Nanobody variants against a right handed beta helix domain-containing protein

The target was a right handed beta helix domain-containing protein from unclassified Methylococcaceae.

Its sequence, possibly a single domain of the protein: MYELTVSGDIEIYGYEIAIDDLKGINVQDSYIGRNLIVESNAVRNINLAYNQVGKNIIVKRNDTIASMWVEGNTAGNRVVCKGNIPVPTNNKANFAPKGVEGQCADLI

The starting nanobody, numbered sequentially along the chain: QLQLVESGGGLVQAGGSLRLSCTASGSGYAMGWFRQGPGKEREFVAVITASGGKTYYVDSVKGRFTISRDNAKNTLYLQMNSLKSEDTAVYYCAAIRPRPTGDFYWGKGTRVTVSS

Structure prediction before any mutation:
Amino acid sequence: MYELTVSGDIEIYGYEIAIDDLKGINVQDSYIGRNLIVESNAVRNINLAYNQVGKNIIVKRNDTIASMWVEGNTAGNRVVCKGNIPVPTNNKANFAPKGVEGQCADLI
Amino acid sequence: QLQLVESGGGLVQAGGSLRLSCTASGSGYAMGWFRQGPGKEREFVAVITASGGKTYYVDSVKGRFTISRDNAKNTLYLQMNSLKSEDTAVYYCAAIRPRPTGDFYWGKGTRVTVSS
Repeated sequence: MYELTVSGDIEIYGYEIAIDDLKGINVQDSYIGRNLIVESNAVRNINLAYNQVGKNIIVKRNDTIASMWVEGNTAGNRVVCKGNIPVPTNNKANFAPKGVEGQCADLI
Repeated sequence: QLQLVESGGGLVQAGGSLRLSCTASGSGYAMGWFRQGPGKEREFVAVITASGGKTYYVDSVKGRFTISRDNAKNTLYLQMNSLKSEDTAVYYCAAIRPRPTGDFYWGKGTRVTVSS
């Protein structure tokens, strides 16, 4: 997903490596009017980068084989990262006025 | 550029075993095996994390194939037991590029033929 505009939520849930042929999750340079929710995926990698999200970015209980990037995002409410393996990382700060929390707390 | 060199392919009877190796020119990559059978698309077989702590398999090889690595030697292995004719393929070593997303480094492949 690249340069998208979505008025509602994006929810990415339940991908499995054995079924989904070792695919990755990429949401980049996108506008999301409500929430970006990435939860309970077992994938090659996750990249959530440079998005504008109207409410929350929620990244929970994901497993990646290679990498997990949460960077350069602006959320209207919160960024919450919990139970992910590996711990998410960044090169560019995330911003959320109600907090960048959990495993992502230092990605500011 | 990461270089990957496979070895260990060959002709083997059904029910037999074979061990593939892949030597990498660098370290720190999650790595895996893919295969391409005659007239088929390349398919995922198995993957292992950079540390070796977690593995995943396609269902058709679970219980028969074991992926492992020796990080001191930068070497990836695939132990293949109870081989079937449908396992006949060129087996490719792969390393997952951290970026750009969706990319791999690939080896040249090693041929495995399972005869009945």

All the structures and binding effects described here came from computation, and none from measurement.

We begin with K54E, which replaced a binder lysine that formed a salt bridge with target D63. The modelled interaction got far weaker, and the mutant could not be placed on the target with confidence. Most likely, setting one negative charge beside another turned attraction into repulsion. The starting design remained the incumbent, our best so far.

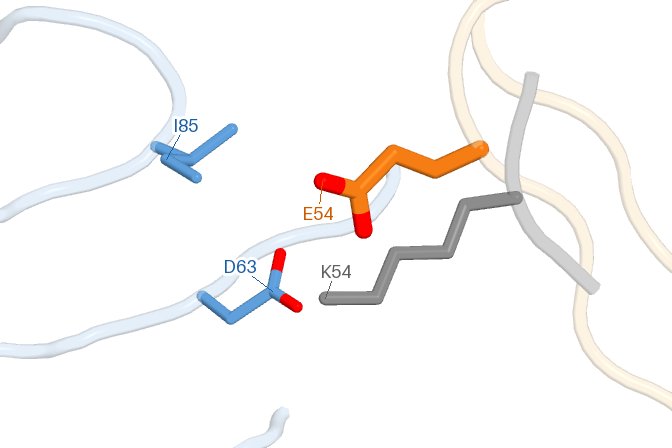
K54E near target D63 and I85, with the old side chain in gray, the new one in orange and target residues in blue. Only one of the repeated predictions is pictured each time, with dashes for its possible hydrogen bonds; the text goes by what most predictions agree on, which may be fewer bonds.

K54R replaced that same lysine, the partner of target D63. This time the modelled interaction got stronger, and the mutant became the incumbent. Arginine kept the salt bridge and added a hydrogen bond to the backbone of target T64, probably because its broad, positively charged tip could serve both partners.

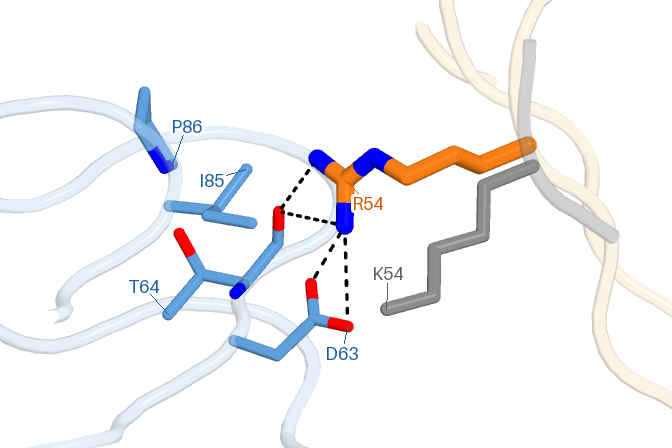
K54R with target D63, T64, I85 and P86.

P98N changed a proline in the binder's CDR3 loop whose backbone hydrogen-bonded to target S67. The modelled interaction stayed about level, so proline was kept. Asparagine only grazed target S67 and W69, which suggested that the original bond contributed little.

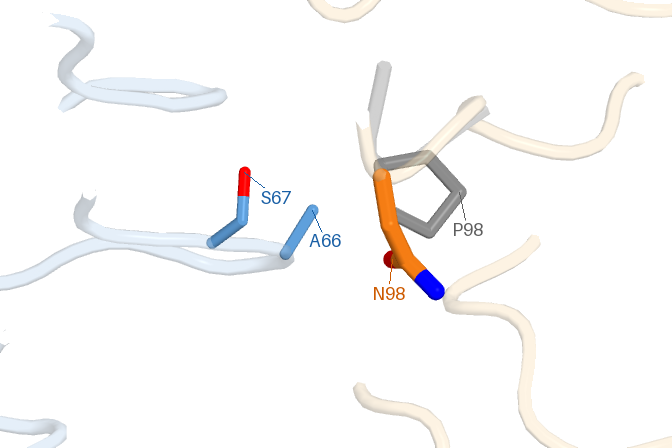
P98N beside target A66 and S67.

In T49I, the replacement fell on a binder threonine resting against target I65. The result was a weaker modelled interaction, and the incumbent stood. Isoleucine still lay against I65, so the contacts did not explain the loss.

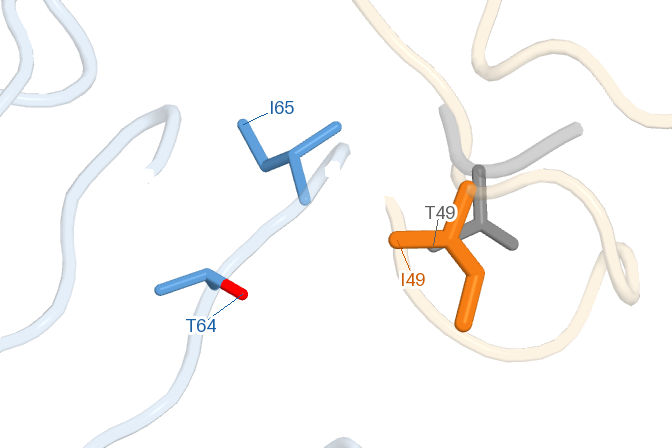
T49I with target T64 and I65.

A30G/P98A altered both the binder alanine touching target I65 and the proline whose backbone bonded to target S67. Together they made the modelled interaction far weaker, leaving no reliable pose. Both replacements allowed more backbone freedom and may have loosened the binding loops. The tolerance of P98N cast some suspicion on A30G, but neither replacement was tested alone.

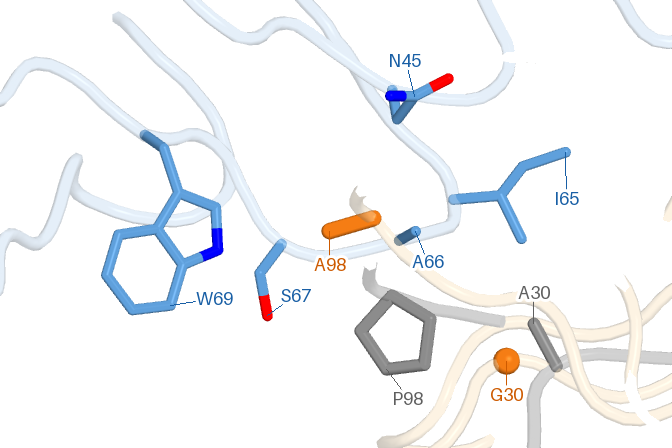
A30G/P98A with target N45, I65, A66, S67 and W69.

Now consider R99G. The binder's arginine hydrogen-bonded to target N47, lay against W69 and formed a salt bridge with E71. Without it, the modelled interaction got stronger, and R99G joined K54R in the incumbent. The glycine backbone hydrogen-bonded to target S67, binder P98 gained a backbone hydrogen bond to target W69, and binder P100 settled against target N47 and W69. Removing the long side chain apparently let the loop itself lie along the target's strands.

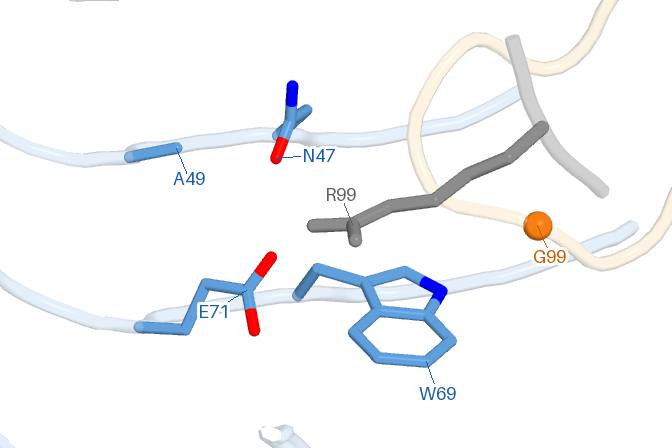
R99G with target N47, A49, W69 and E71.

P100L/T101R replaced neighboring binder residues whose backbones hydrogen-bonded to target N45. The modelled interaction came out far weaker than the incumbent's. Leucine reached target Y2, N26, Q28 and N47, while arginine found no lasting partner, and binder P98 and G99 lost their backbone bonds to target S67 and W69. The bulkier pair probably shifted the loop, though their separate effects were unknown.

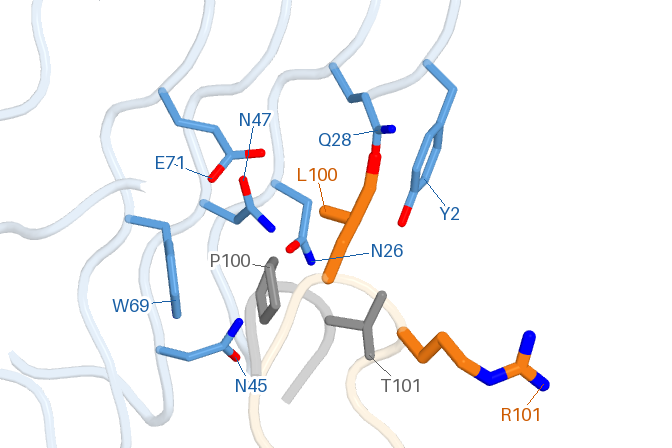
P100L/T101R with target Y2, N26, Q28, N45, N47 and W69.

R97D/G102A changed a binder arginine that just brushed target A66 and a glycine whose backbone hydrogen-bonded to target R44. The pair strengthened the modelled interaction, and both were carried forward. Aspartate likewise only brushed A66. Alanine kept the backbone bond and nestled against target R44 and N45, although binder P98 lost its bond to target S67. The added methyl group offered a plausible explanation, but the charge reversal could also have contributed.

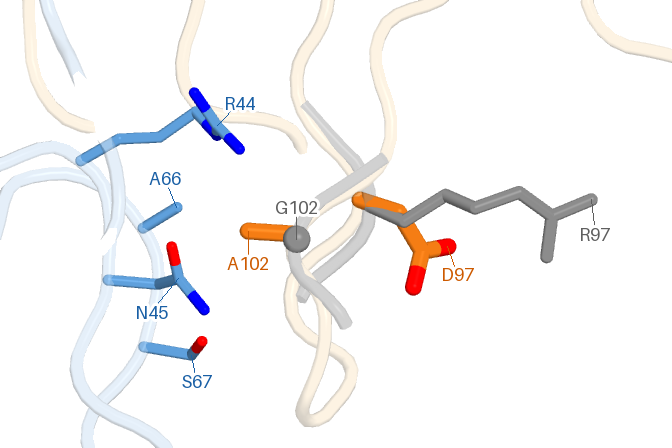
R97D/G102A with target R44, N45, A66 and S67.

With F104I, we come to a binder ring that lay against target L22 and R44. The modelled interaction hardly changed, and phenylalanine stayed. Isoleucine kept only the contact with R44, suggesting that reaching L22 from here was dispensable.

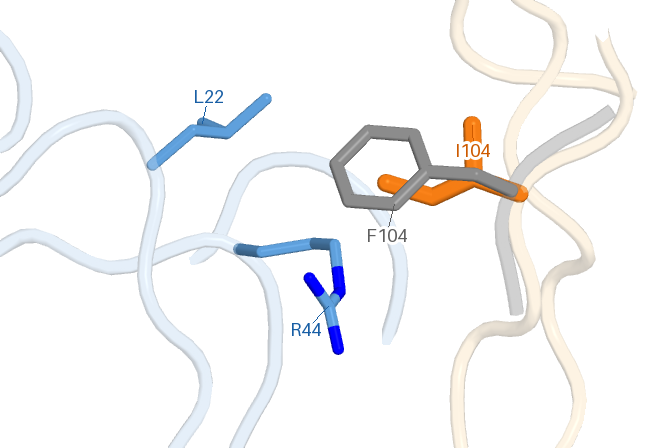
F104I beside target L22 and R44.

A30F replaced the binder alanine that sat against target I65 and A66. The modelled interaction became much weaker. Phenylalanine touched only A66, and elsewhere binder V47, T49 and Y56 lost contact with target L22, I65 and I17, respectively. The ring seemed to act as a wedge, lifting the neighboring surface away.

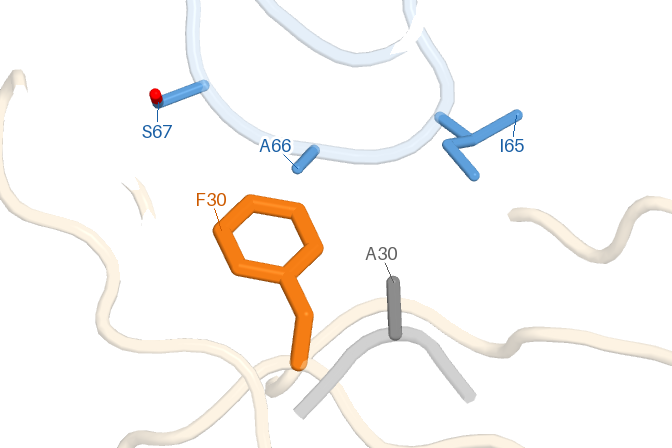
A30F with target I65, A66 and S67.

I48V shortened a binder isoleucine that had only a glancing contact with target I65. There was little change in the modelled interaction, and the incumbent held. Valine was just as marginal a partner for I65, so this side chain probably had little part in the interface.

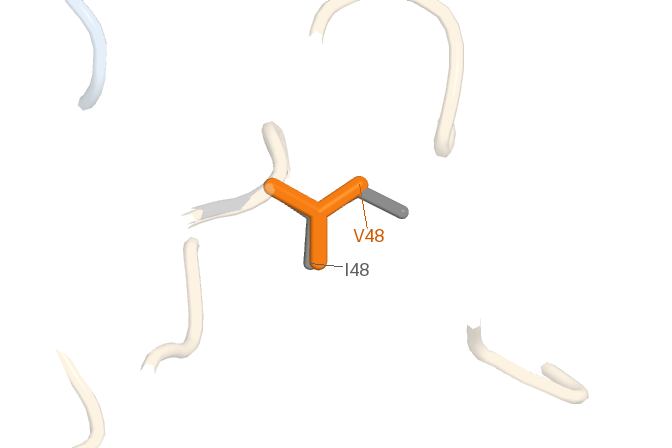
I48V, with no target residue close enough to be drawn.

Y56S replaced a binder tyrosine that leaned on target I17 and I65 and hydrogen-bonded to D63. The modelled interaction was about as strong as before, and tyrosine was retained. Serine kept only the contact with I17. Apparently the ring mattered less than its contacts implied.

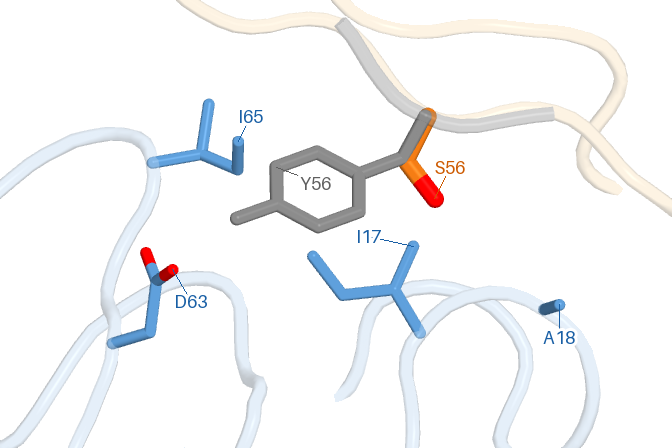
Y56S with target I17, A18, D63 and I65.

I96L moved the branch point of a binder side chain lying against target R44 and A66. This left the modelled interaction essentially unchanged, and isoleucine stayed. Leucine touched the same residues, so a similar hydrophobic volume seemed to suffice.

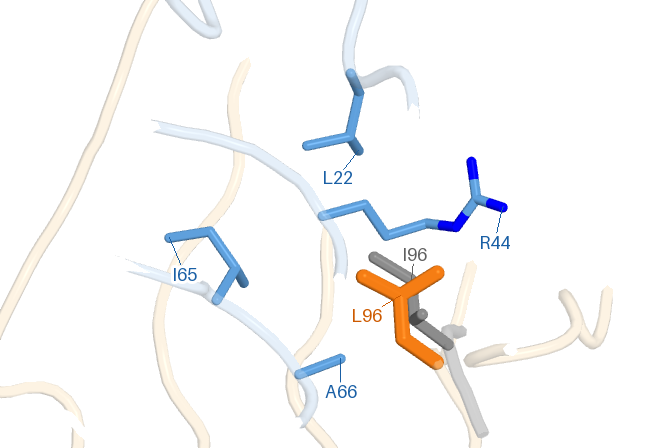
I96L with target L22, R44, I65 and A66.

In V47Y, the old binder residue contacted target L22 and I65. The modelled interaction weakened sharply. Tyrosine kept I65 but lost L22, and binder F44 came away from target I17. This hydrophobic patch probably had too little room for a large ring in place of valine.

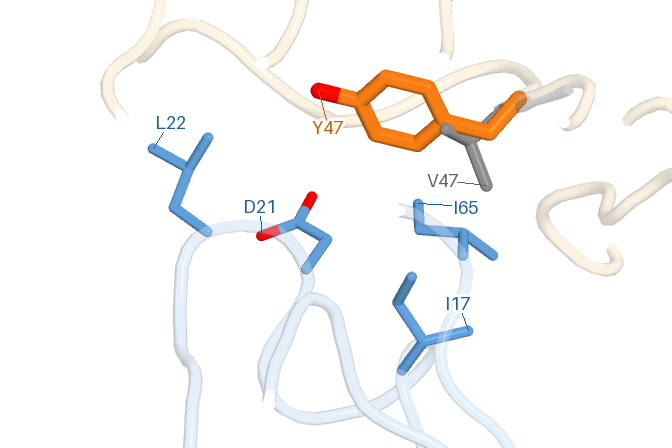
V47Y with target I17, D21, L22 and I65.

A102Q/F104Y changed the binder alanine touching target R44 and N45, along with the phenylalanine touching target L22 and R44. This mutant's modelled interaction was far weaker. Glutamine touched N45 and hydrogen-bonded to target S67 but lost the backbone bond to R44, while tyrosine touched and hydrogen-bonded to R44 but left L22. Binder F44 also parted from target D21, and binder P100 lost its bond to N45. The new polar contacts may have come at the cost of the overall fit, though neither replacement could be blamed alone.

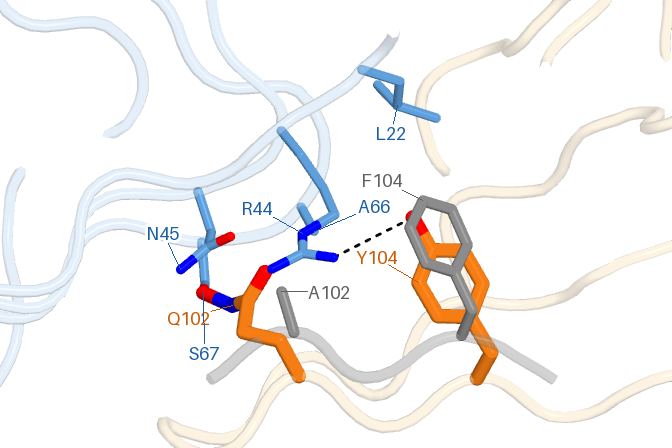
A102Q/F104Y with target L22, R44, N45, A66 and S67.

A102Y changed only that binder alanine, with its backbone bond to target R44 and its contacts with R44 and N45. The modelled interaction got much weaker. Tyrosine still touched both residues, but the backbone bond was gone. Binder G99 lost its bond to target S67, and binder P100 lost its hold on target N45 and N47. Presumably the ring was too large for the loop to stay seated.

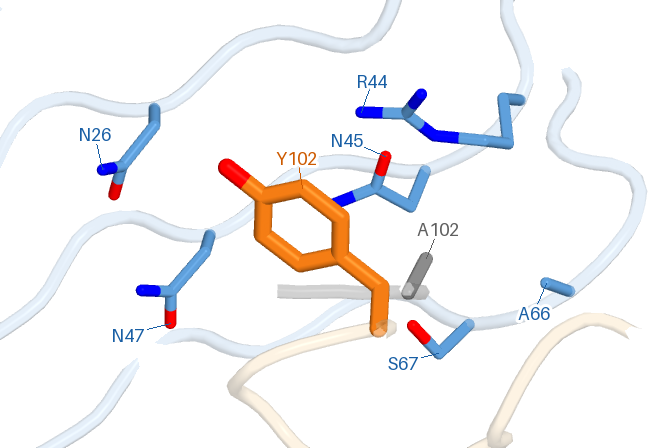
A102Y with target N26, R44, N45, N47, A66 and S67.

A30R brings us back to the binder alanine against target I65 and A66. Here the modelled interaction was far weaker, and no dependable arrangement of the complex emerged. A long, charged side chain was probably a poor match for this tight, nonpolar spot.

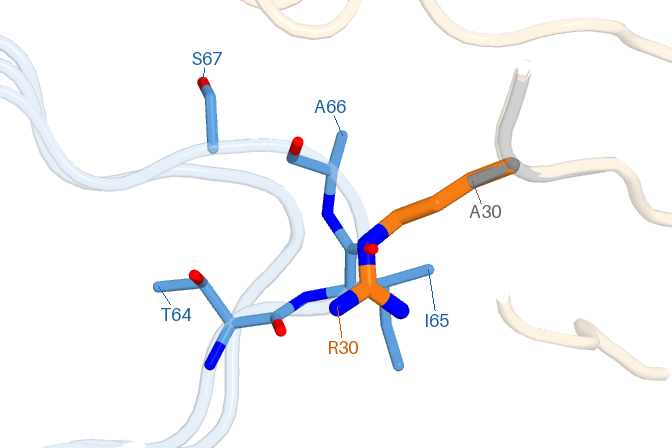
A30R laid onto the earlier design's pose, with target T64, I65, A66 and S67.

I96E put glutamate where the binder's isoleucine met target R44 and A66. It greatly weakened the modelled interaction, and the mutant's position on the target was uncertain. You might have expected a salt bridge with R44, but since leucine was tolerated, the likely requirement was nonpolar contact, with a heavy cost for burying a charge.

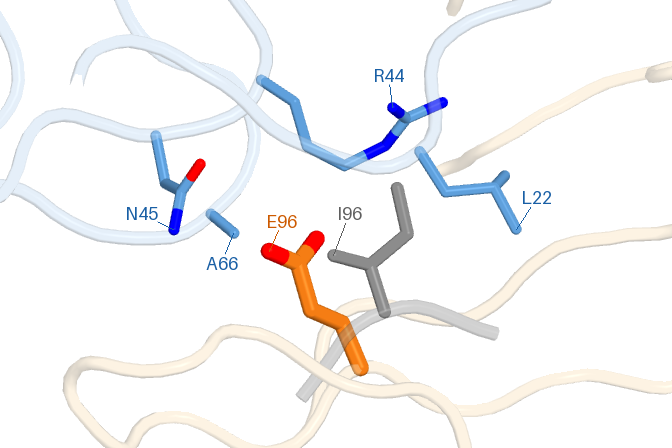
I96E with target L22, R44, N45 and A66.

P100G replaced the binder proline that rested on target N47 and W69 and bonded through its backbone to N45. The modelled interaction held roughly steady, and proline was kept. Glycine preserved only the backbone bond, suggesting that the path of the loop mattered more than the ring.

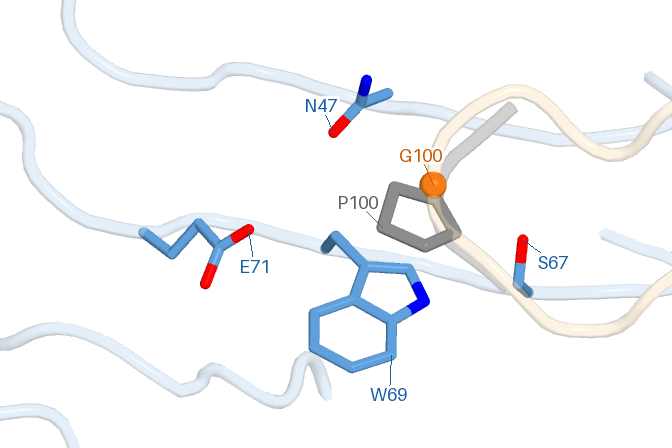
P100G with target N47, S67, W69 and E71.

The best design overall therefore carried K54R/R97D/R99G/G102A. Its modelled interaction was far stronger than that of the start, and its interface was predicted with moderate confidence.

Its sequence: QLQLVESGGGLVQAGGSLRLSCTASGSGYAMGWFRQGPGKEREFVAVITASGGRTYYVDSVKGRFTISRDNAKNTLYLQMNSLKSEDTAVYYCAAIDPGPTADFYWGKGTRVTVSS

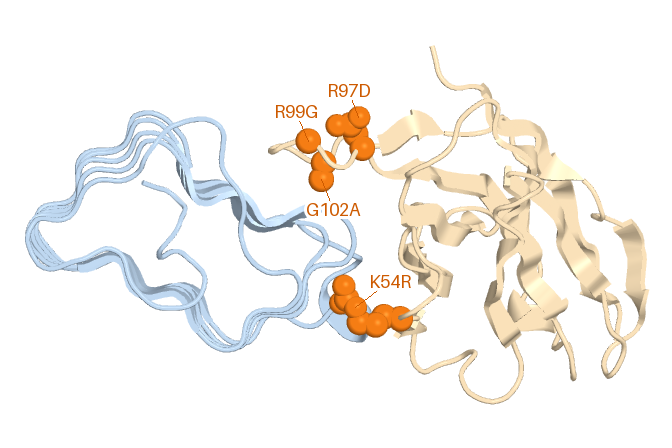
The whole final complex, with the target in pale blue, the binder in pale orange and the side chains that differ from the start as orange spheres.

So what did this target want from a binder? The predictions favored a closely fitting, largely hydrophobic surface over target I17, L22, I65 and A66, supplied by binder A30, F34, F44, V47, T49 and I96. They preferred alanine at binder position 30, compact valine at 47, threonine over isoleucine at 49, and either isoleucine or leucine at 96. Binder F34 and F44 were never varied. Beside that patch they favored a positive charge at binder position 54, best of all arginine, facing target D63 and the backbone of T64.

In the binder's CDR3, the predictions favored small residues that let the backbone hydrogen-bond to target R44, N45, S67 and W69: glycine at 99, proline or glycine at 100, and alanine at 102, which arrived together with aspartate at 97. Binder positions 48, 56 and 104 tolerated the smaller residues tried. What the predictions warned against was negative charge at binder positions 54 and 96, the paired replacements A30G/P98A and P100L/T101R, and bulky side chains at 30, 47 and 102.